The surface we are looking at belongs to YedK, an abasic site processing protein. It is built mostly from loops and strands, and it offers the binder an N-terminal methionine, a tryptophan, several prolines and a generous scattering of arginines and lysines.

Here is the target: MCGRFAQSQTREDYLALLAEDIERDIPYDPEPIGRYNVAPGTKVLLLSERDEHLHLDPVFWGYAPGWWDKPPLINARVETAATSRMFKPLWQHGRAICFADGWFEWKKEGDKKQPFFIYRADGQPIFMAAIGSTPFERGDEAEGFLIVTAAADQGLVDIHDRRPLVLSPEAAREWMRQEISGKEASEIAASGCVPANQFSWHPVSRAVGNVKNQGAELIQPV

And here is the starting design, an 88-residue minibinder: MSEIEEIAELLAKYAKDLDELIEEVEKIISEENEDDKFSDFQALVYNPDDFPEEYGLMASYAAFFTQKYADNAKEFLEELLKALEELR

Predicted complex (target, then binder):
């Protein structure tokens, strides 16, 4: 399950991969985001379309609507989210992209649980499909966003049986379009998923387990 | 019911053997490095094969719980162990 990721590069490093077919209302900021151990319950820069512009907002990673009396949920399964009573409105109206350097998963190796950092082999960032409660700019601390997940494929299943739904840059742009239906979004999710053979992974320090650790060394091979 | 008791009940519900689960938690508590305890705990609760019907809920508890106990993994795990032992 995707519960940790790195978002360390500059905003332009991520945005440069996306089509420039609409205007962006994203203030210029050359400073690297610099997050190497992003955890649920924090505000995360999330990319979405509204009012014919792309926007980048800090959004709570989690979703707990007022009738939900348990901890916020952080993921939504691609297999059911479009028809789920809880997630269907978010699938229809709250599609967004969480861009990242890669994500972490823990694998059982003998008596130890070994974290791995998983990233695109070609060095490009990843664009994770997300759904969330709009409007994203309002800064709600209980009704934020969830990362969409899928069944792990090929070599990724050896690490964990779920993975984030990572879209190609082209599919990520289409995912965010306001005018598409929930059915069209499901088609994009199916056809736009980056297959496992385009990822690489390596073991990382077990220090990543503690959310207080945020150093760049956390994504380095050990 | 506390968050820790809810985690204990979910882990016990899907455990093959409660005594083995208790032993695994005891091994995690014995880790000298607090960060290692967090990594071992996360692998224990982030395995969806162990929680096929409640996977999203367990992931949420684990994610938010590790933030709450980031400075004191031993205290969290000892309370989890106590809750598991009460289910035996």
């Amino acid at each position: 399950m995707c519960g940790r990721f790195a978002q360390s590069q500059t905003r332009e490093d991520y945005l440069a991969l996306l089509a420039e077919d609409i205007e962006r209302d994203i203030p210029y900021d050359p400073e690297p985001i610099g997050r190497y151990n992003v955890a649920p319950g924090t505000k995360v820069l999330l990319l979405s379309e509204r009012d014919e512009h792309l926007h980048l907002d800090p959004v709570f990673w989690g979703y707990a609507p007022g009738w939900w009396d348990k901890p916020p949920l952080i993921n939504a399964r691609v297999e059911t989210a479009a028809t789920s009573r809880m997630f269907k409105p978010l699938w229809q109206h709250g599609r967004a992209i969480c861009f990242a350097d890669g994500w972490f998963e823990w694998k059982k190796e003998g008596d130890k649980k070994q974290p791995f950092f998983i990233y695109r082999a070609d060095g490009q960032p990843i664009f994770m499909a997300a759904i969330g409660s709009t409007p994203f700019e309002r800064g709600d601390e209980a009704e934020g966003f969830l990362i969409v997940t899928a069944a792990a494929d090929q070599g990724l299943v050896d690490i964990h049986d779920r993975r984030p739904l990572v879209l190609s840059p082209e599919a990520a742009r289409e995912w965010m379009r306001q005018e598409i239906s929930g059915k069209e979004a499901s088609e994009i999710a199916a056809s736009g998923c980056v297959p496992a053979n385009q990822f690489s992974w390596h073991p990382v320090s077990r220090a990543v387990g503690n959310v207080k650790n945020q150093g760049a060394e956390l994504i380095q091979p050990v | 019911m506390s968050e820790i008791e809810e985690i204990a009940e979910l882990l016990a519900k899907y455990a093959k053997d409660l005594d083995e689960l208790i032993e695994e938690v005891e091994k995690i508590i014995s880790e000298e490095n607090e960060d290692d305890k967090f990594s071992d705990f996360q692998a224990l609760v982030y395995n969806p094969d162990d929680f096929p019907e409640e996977y999203g809920l367990m992931a949420s508890y684990a994610a938010f719980f590790t933030q709450k106990y980031a400075d004191n993994a031993k205290e969290f795990l000892e309370e989890l162990l106590k809750a598991l032992e009460e289910l035996r």

The binder's third helix lies against target Trp106, Arg206 and Asn210, while its fourth covers target Met1, Pro40 and the loop from Lys70 to Ile74. Every structure and every change in binding here is computed, and none is measured. Each variant edits the best binder so far, which we call the parent sequence.

## Gln42 to Ile

We begin on the third helix, where binder Gln42 rests against target Trp106. Changing it to Ile leaves the predicted hold on the target tighter, and the edit is carried forward. Ile42 keeps the same partner, and its hydrocarbon probably suits the indole ring better than a polar amide does. Elsewhere, binder Glu6 gains a salt bridge to target Lys70.

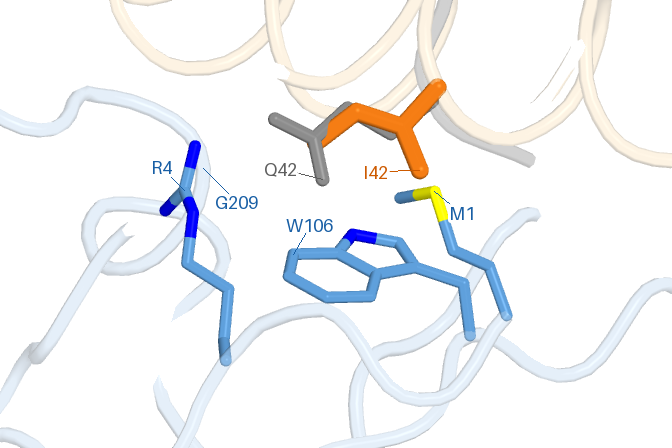
Gln42 to Ile, with the old side chain gray, the new one orange, and target residues including Trp106 blue. Dashes in these pictures mark polar contacts in a single prediction; only those that persist from model to model count as bonds in the text.

## Ile42 to Thr

Now binder Ile42, lying on target Trp106, becomes Thr. Should this edit be made, recognition of the target is expected to deteriorate. Thr still reaches the tryptophan, but it is smaller and carries a hydroxyl, which supports the idea that this spot prefers a nonpolar side chain.

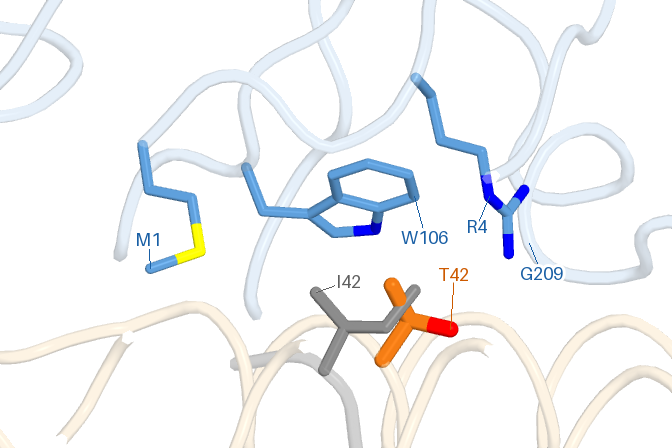
Ile42 to Thr, beside target Met1, Arg4, Trp106 and Gly209.

## Phe38 to Glu, Ala43 to Val, Asn47 to Leu

Here three edits arrive together. Binder Phe38, against target Gly209 and Asn210, becomes Glu; Ala43, against target Lys113, becomes Val; and Asn47, just grazing target Lys108, becomes Leu. Predicted binding goes down. Glu38 adds a hydrogen bond to the backbone of target Asn210, Val43 also reaches target Trp106, and Leu47 finds no lasting partner. Partly burying a carboxylate may be costly, but we cannot single out one edit.

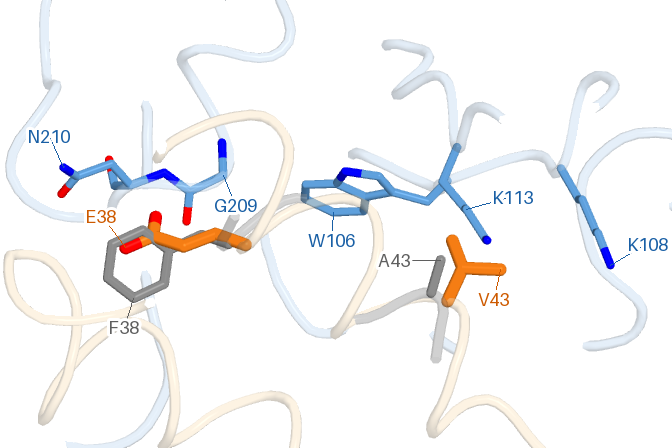
Phe38 to Glu and Ala43 to Val, with target Trp106, Lys113, Gly209 and Asn210.

## Glu6 to Lys

On the first helix, binder Glu6, which pairs with target Lys70, becomes Lys. Following this edit, the modelled complex shows impaired binding. The salt bridge is gone, and Lys6 settles on nothing in the target, plausibly because like charges repel.

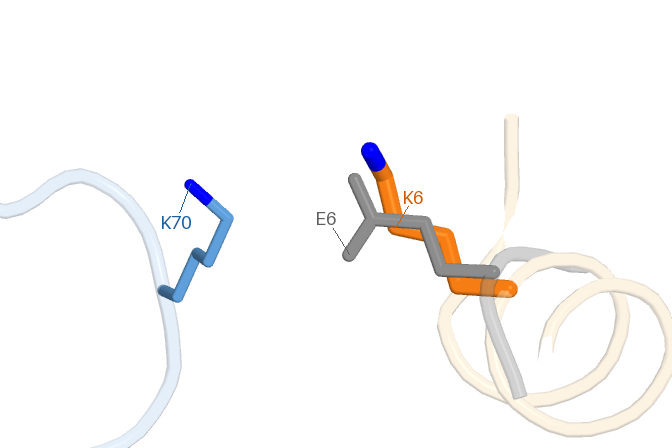
Glu6 to Lys, with target Lys70.

## Gly56 to Glu

On the fourth helix, binder Gly56, which only brushes target Leu73, becomes Glu. In silico, affinity improves greatly over the parent sequence, and we keep the edit. Glu56 lies against target Asn75 and Arg77 and forms a salt bridge with the arginine. That pairing is the likely reason, and replacing glycine may also steady the helix.

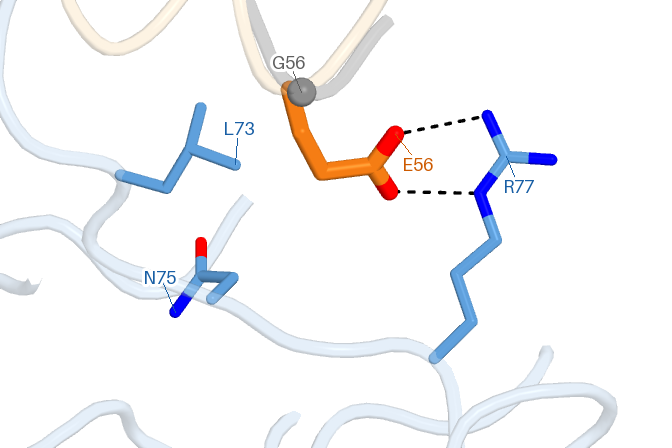
Gly56 to Glu, with target Leu73, Asn75 and Arg77.

## Ala62 to Leu

Binder Ala62, on the same helix, has no regular contact with the target. Changing it to Leu leaves the computed hold looser. Leu makes no such contact either, so the contacts do not explain this result.

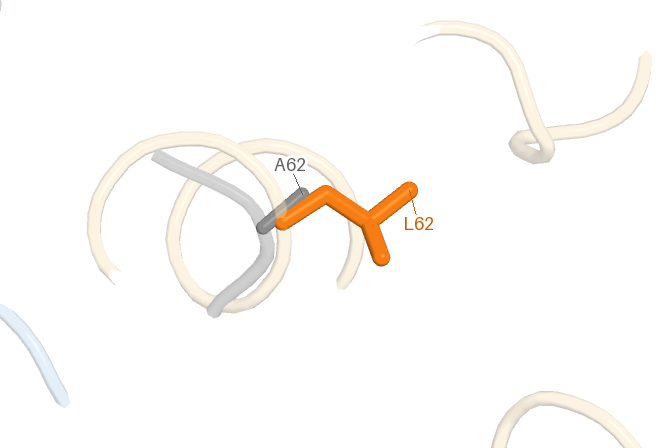
Ala62 to Leu, with no target residue near enough to draw.

## Tyr55 to Asp

Binder Tyr55 leans on target Met1 and hydrogen-bonds to target His160. Should it become Asp, recognition is predicted to suffer. Asp55 gives up both contacts for a salt bridge to target Arg77. That arginine already has binder Glu56, so a second acid probably cannot repay the loss of the ring and its hydroxyl.

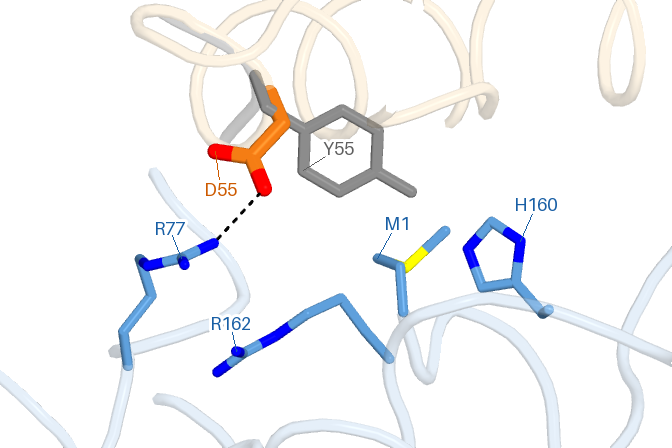
Tyr55 to Asp, with target Met1, Arg77, His160 and Arg162.

## Asn47 to Asp

In the loop after the third helix, binder Asn47 now hydrogen-bonds to the backbone of target Trp106. With Asp in its place, predicted binding goes down. The bond disappears, and the new charge sits near target Asp161. Losing a hydrogen-bond donor and adding repulsion probably both contribute.

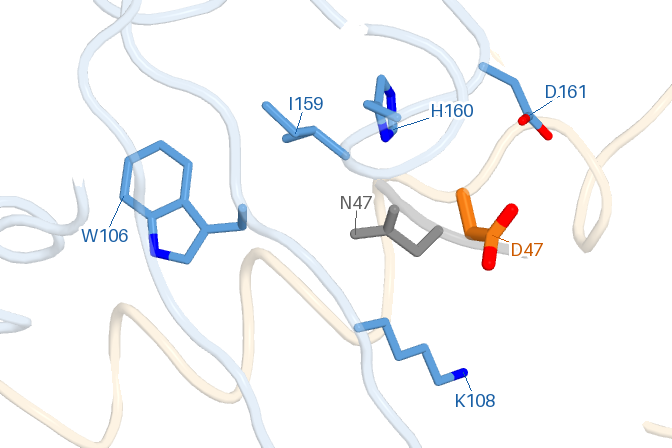
Asn47 to Asp, with target Trp106, Lys108 and Asp161.

## Ala59 to Trp

Binder Ala59, nestled against target Met1, becomes Trp. Following the edit, the complex shows weaker computed binding. The ring touches target Met1, Gly3 and Ile74, while binder Ala43 loses touch with target Trp106. So much bulk may shift the way the binder sits.

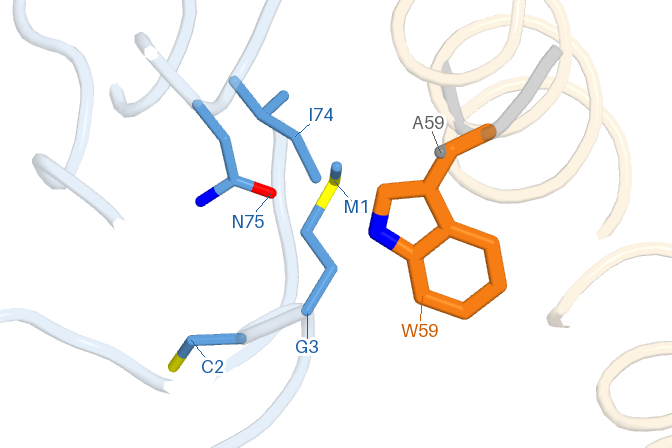
Ala59 to Trp, with target Met1, Gly3 and Ile74.

## Asp36 to Asn

Binder Asp36, salt-bridged to target Arg206, becomes Asn. In silico, this variant's affinity is on par with the parent sequence, so Asp stays. Asn36 still lies against the arginine without the charge pairing, which suggests that this particular bridge adds little.

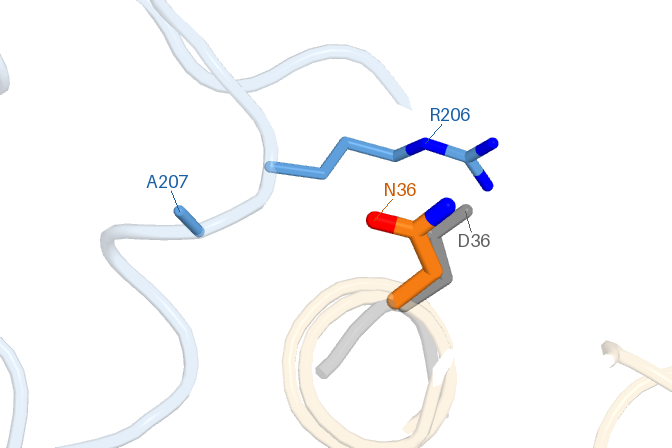
Asp36 to Asn, with target Arg206 and Ala207.

## Ala63 to Ser

Binder Ala63 sits on target Pro40. Changing it to Ser loosens the predicted hold. Ser63 still meets the proline, but that nonpolar ring presumably offers a hydroxyl nothing in return for the water it sheds.

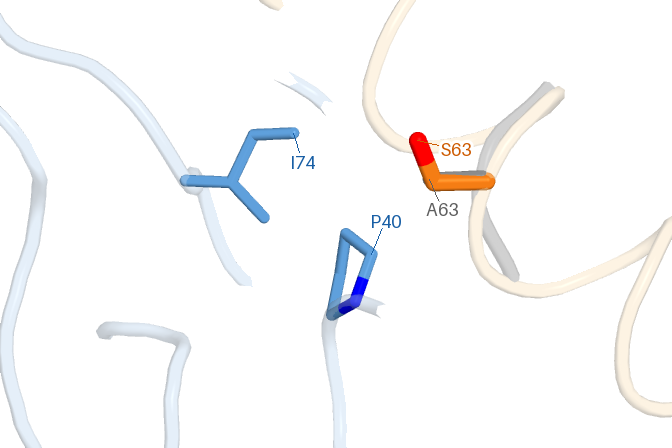
Ala63 to Ser, with target Pro40 and Ile74.

## Thr66 to Leu

Binder Thr66 makes only glancing contact with target Arg4 and Val211. Should it become Leu, recognition is expected to continue much as before, and the parent sequence keeps Thr. Leu skims the same residues, apparently too lightly to profit from its extra nonpolar surface.

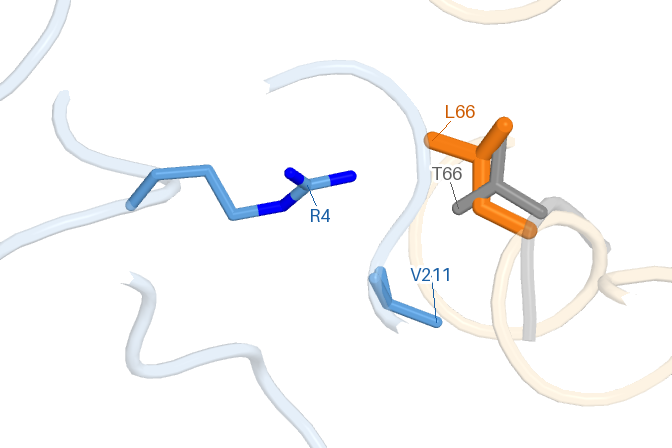
Thr66 to Leu, with target Arg4 and Val211.

## Gln67 to Ala

Binder Gln67 hydrogen-bonds to the backbone of target Pro40 and touches target Val211. On trimming it to Ala, predicted binding stays roughly put, and the edit is not adopted. Ala67 loses the bond and hardly reaches the valine. A new backbone hydrogen bond from binder Ala70 to target Asn210 may compensate.

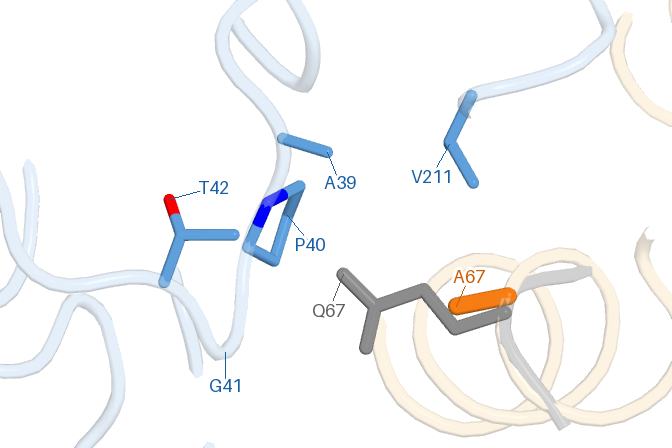
Gln67 to Ala, with target Pro40, Gly41 and Val211.

## Phe38 to Leu, Tyr46 to Ser, Ala59 to Ser

Binder Phe38, on target Gly209 and Asn210, becomes Leu. Binder Tyr46 and Ala59, both touching target Met1, each become Ser. Following these edits, the modelled complex shows improved binding, and all three join the parent sequence.

Leu38 stays against target Asn210, Ser46 preserves the tyrosine's backbone hydrogen bond to target His160, and Ser59 only grazes target Met1 and Ile74. Binder Ser39 and Ala70 gain backbone hydrogen bonds to target Trp106 and Asn210, respectively, while other contacts lapse, including binder Glu6's salt bridge. Less bulk may let the helices settle differently, but no single edit can take the credit.

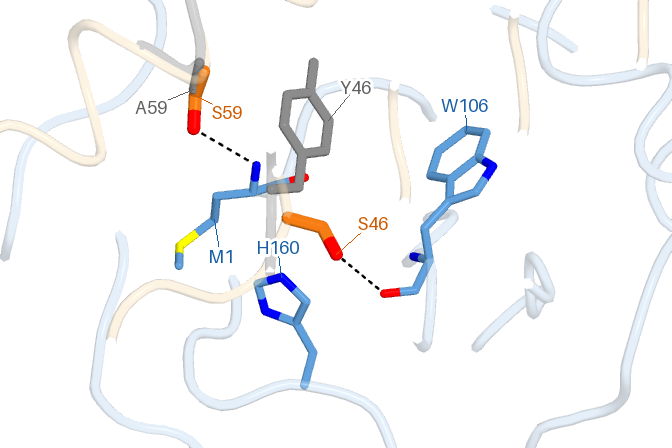
Tyr46 to Ser and Ala59 to Ser, with target Met1, Trp106 and His160.

## Thr66 to Trp

Binder Thr66, now just within reach of target Arg4, becomes Trp. In silico, affinity declines sharply relative to the parent sequence. Trp66 hydrogen-bonds to the backbone of target Gly209, but binder Glu24 and Glu31 lose their salt bridges to target Lys108 and Arg206. Since Leu is tolerated in the earlier variant, the much larger indole may be nudging the binder out of position.

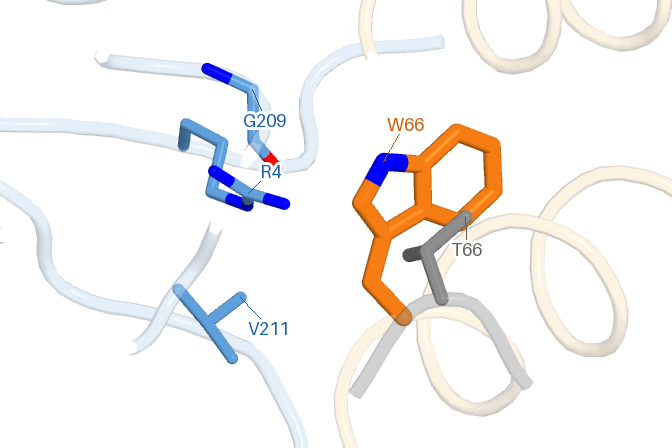
Thr66 to Trp, with target Arg4, Gly209 and Val211.

## Asp35 to Tyr, Ser60 to Lys, Tyr61 to Trp

Binder Asp35, hydrogen-bonded to target Asn210 and Asn213, becomes Tyr. Ser60, bonded to the backbone of target Pro72 and touching target Leu73, becomes Lys, and Tyr61, on target Pro71, becomes Trp. Together they leave the predicted hold far looser. This variant cannot be placed reliably on the target, so its contacts are unknown. Crowding and lost hydrogen bonds are plausible causes, though we cannot apportion them among the edits.

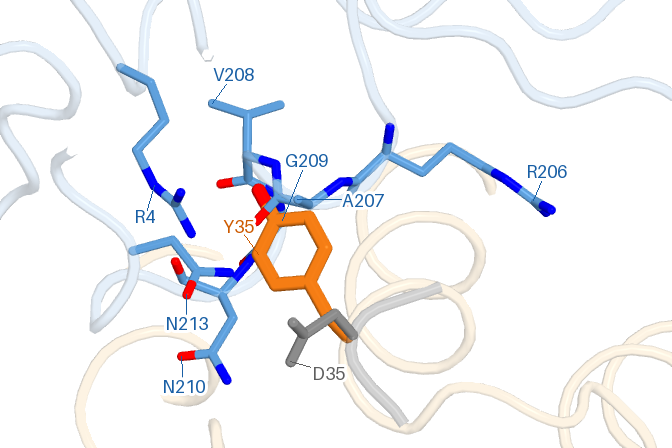
Asp35 to Tyr, with the variant laid onto the parent sequence's pose, near target Arg206, Asn210 and Asn213.

## What this surface asks of a binder

The best design overall is: MSEIEEIAELLAKYAKDLDELIEEVEKIISEENEDDKLSDFIALVSNPDDFPEEYELMSSYAAFFTQKYADNAKEFLEELLKALEELR

It carries Phe38 to Leu, Gln42 to Ile, Tyr46 to Ser, Gly56 to Glu and Ala59 to Ser. Its predicted binding is far better than the starting design's, and its interface is modelled with confidence.

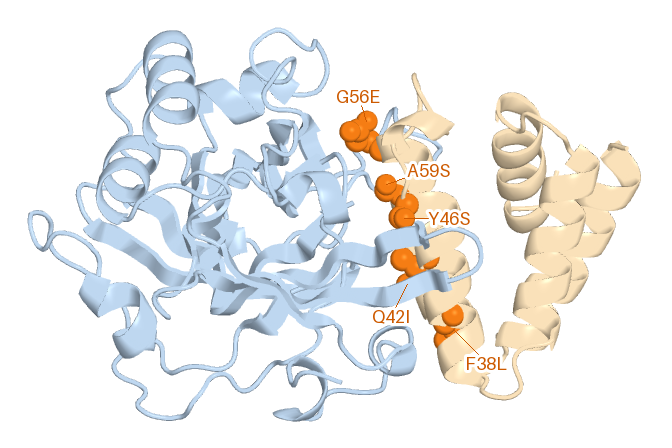
The final complex, with the target pale blue, the binder pale orange, and side chains that differ from the start as orange spheres.

The predictions most clearly favor Glu at binder position 56, facing target Arg77, and a nonpolar Ile at 42, against target Trp106. They favor keeping binder Tyr55 for target Met1 and His160, a neutral Asn at 47, and Ala at 62 and 63. Position 59 appears to need a small side chain, and Leu38, Ser46 and Ser59 are supported only as a set. Binder Ser39 and Phe64 also engage the target, but remain untested.

The same predictions argue against a hydroxyl at binder position 42 or 63, Asp at 47 or 55, Lys at 6, Trp at 59 or 66, and enlarging 35, 60 and 61 together. For all the positive charge on this surface, they reward an added acid only where it finds a partner without displacing a useful contact.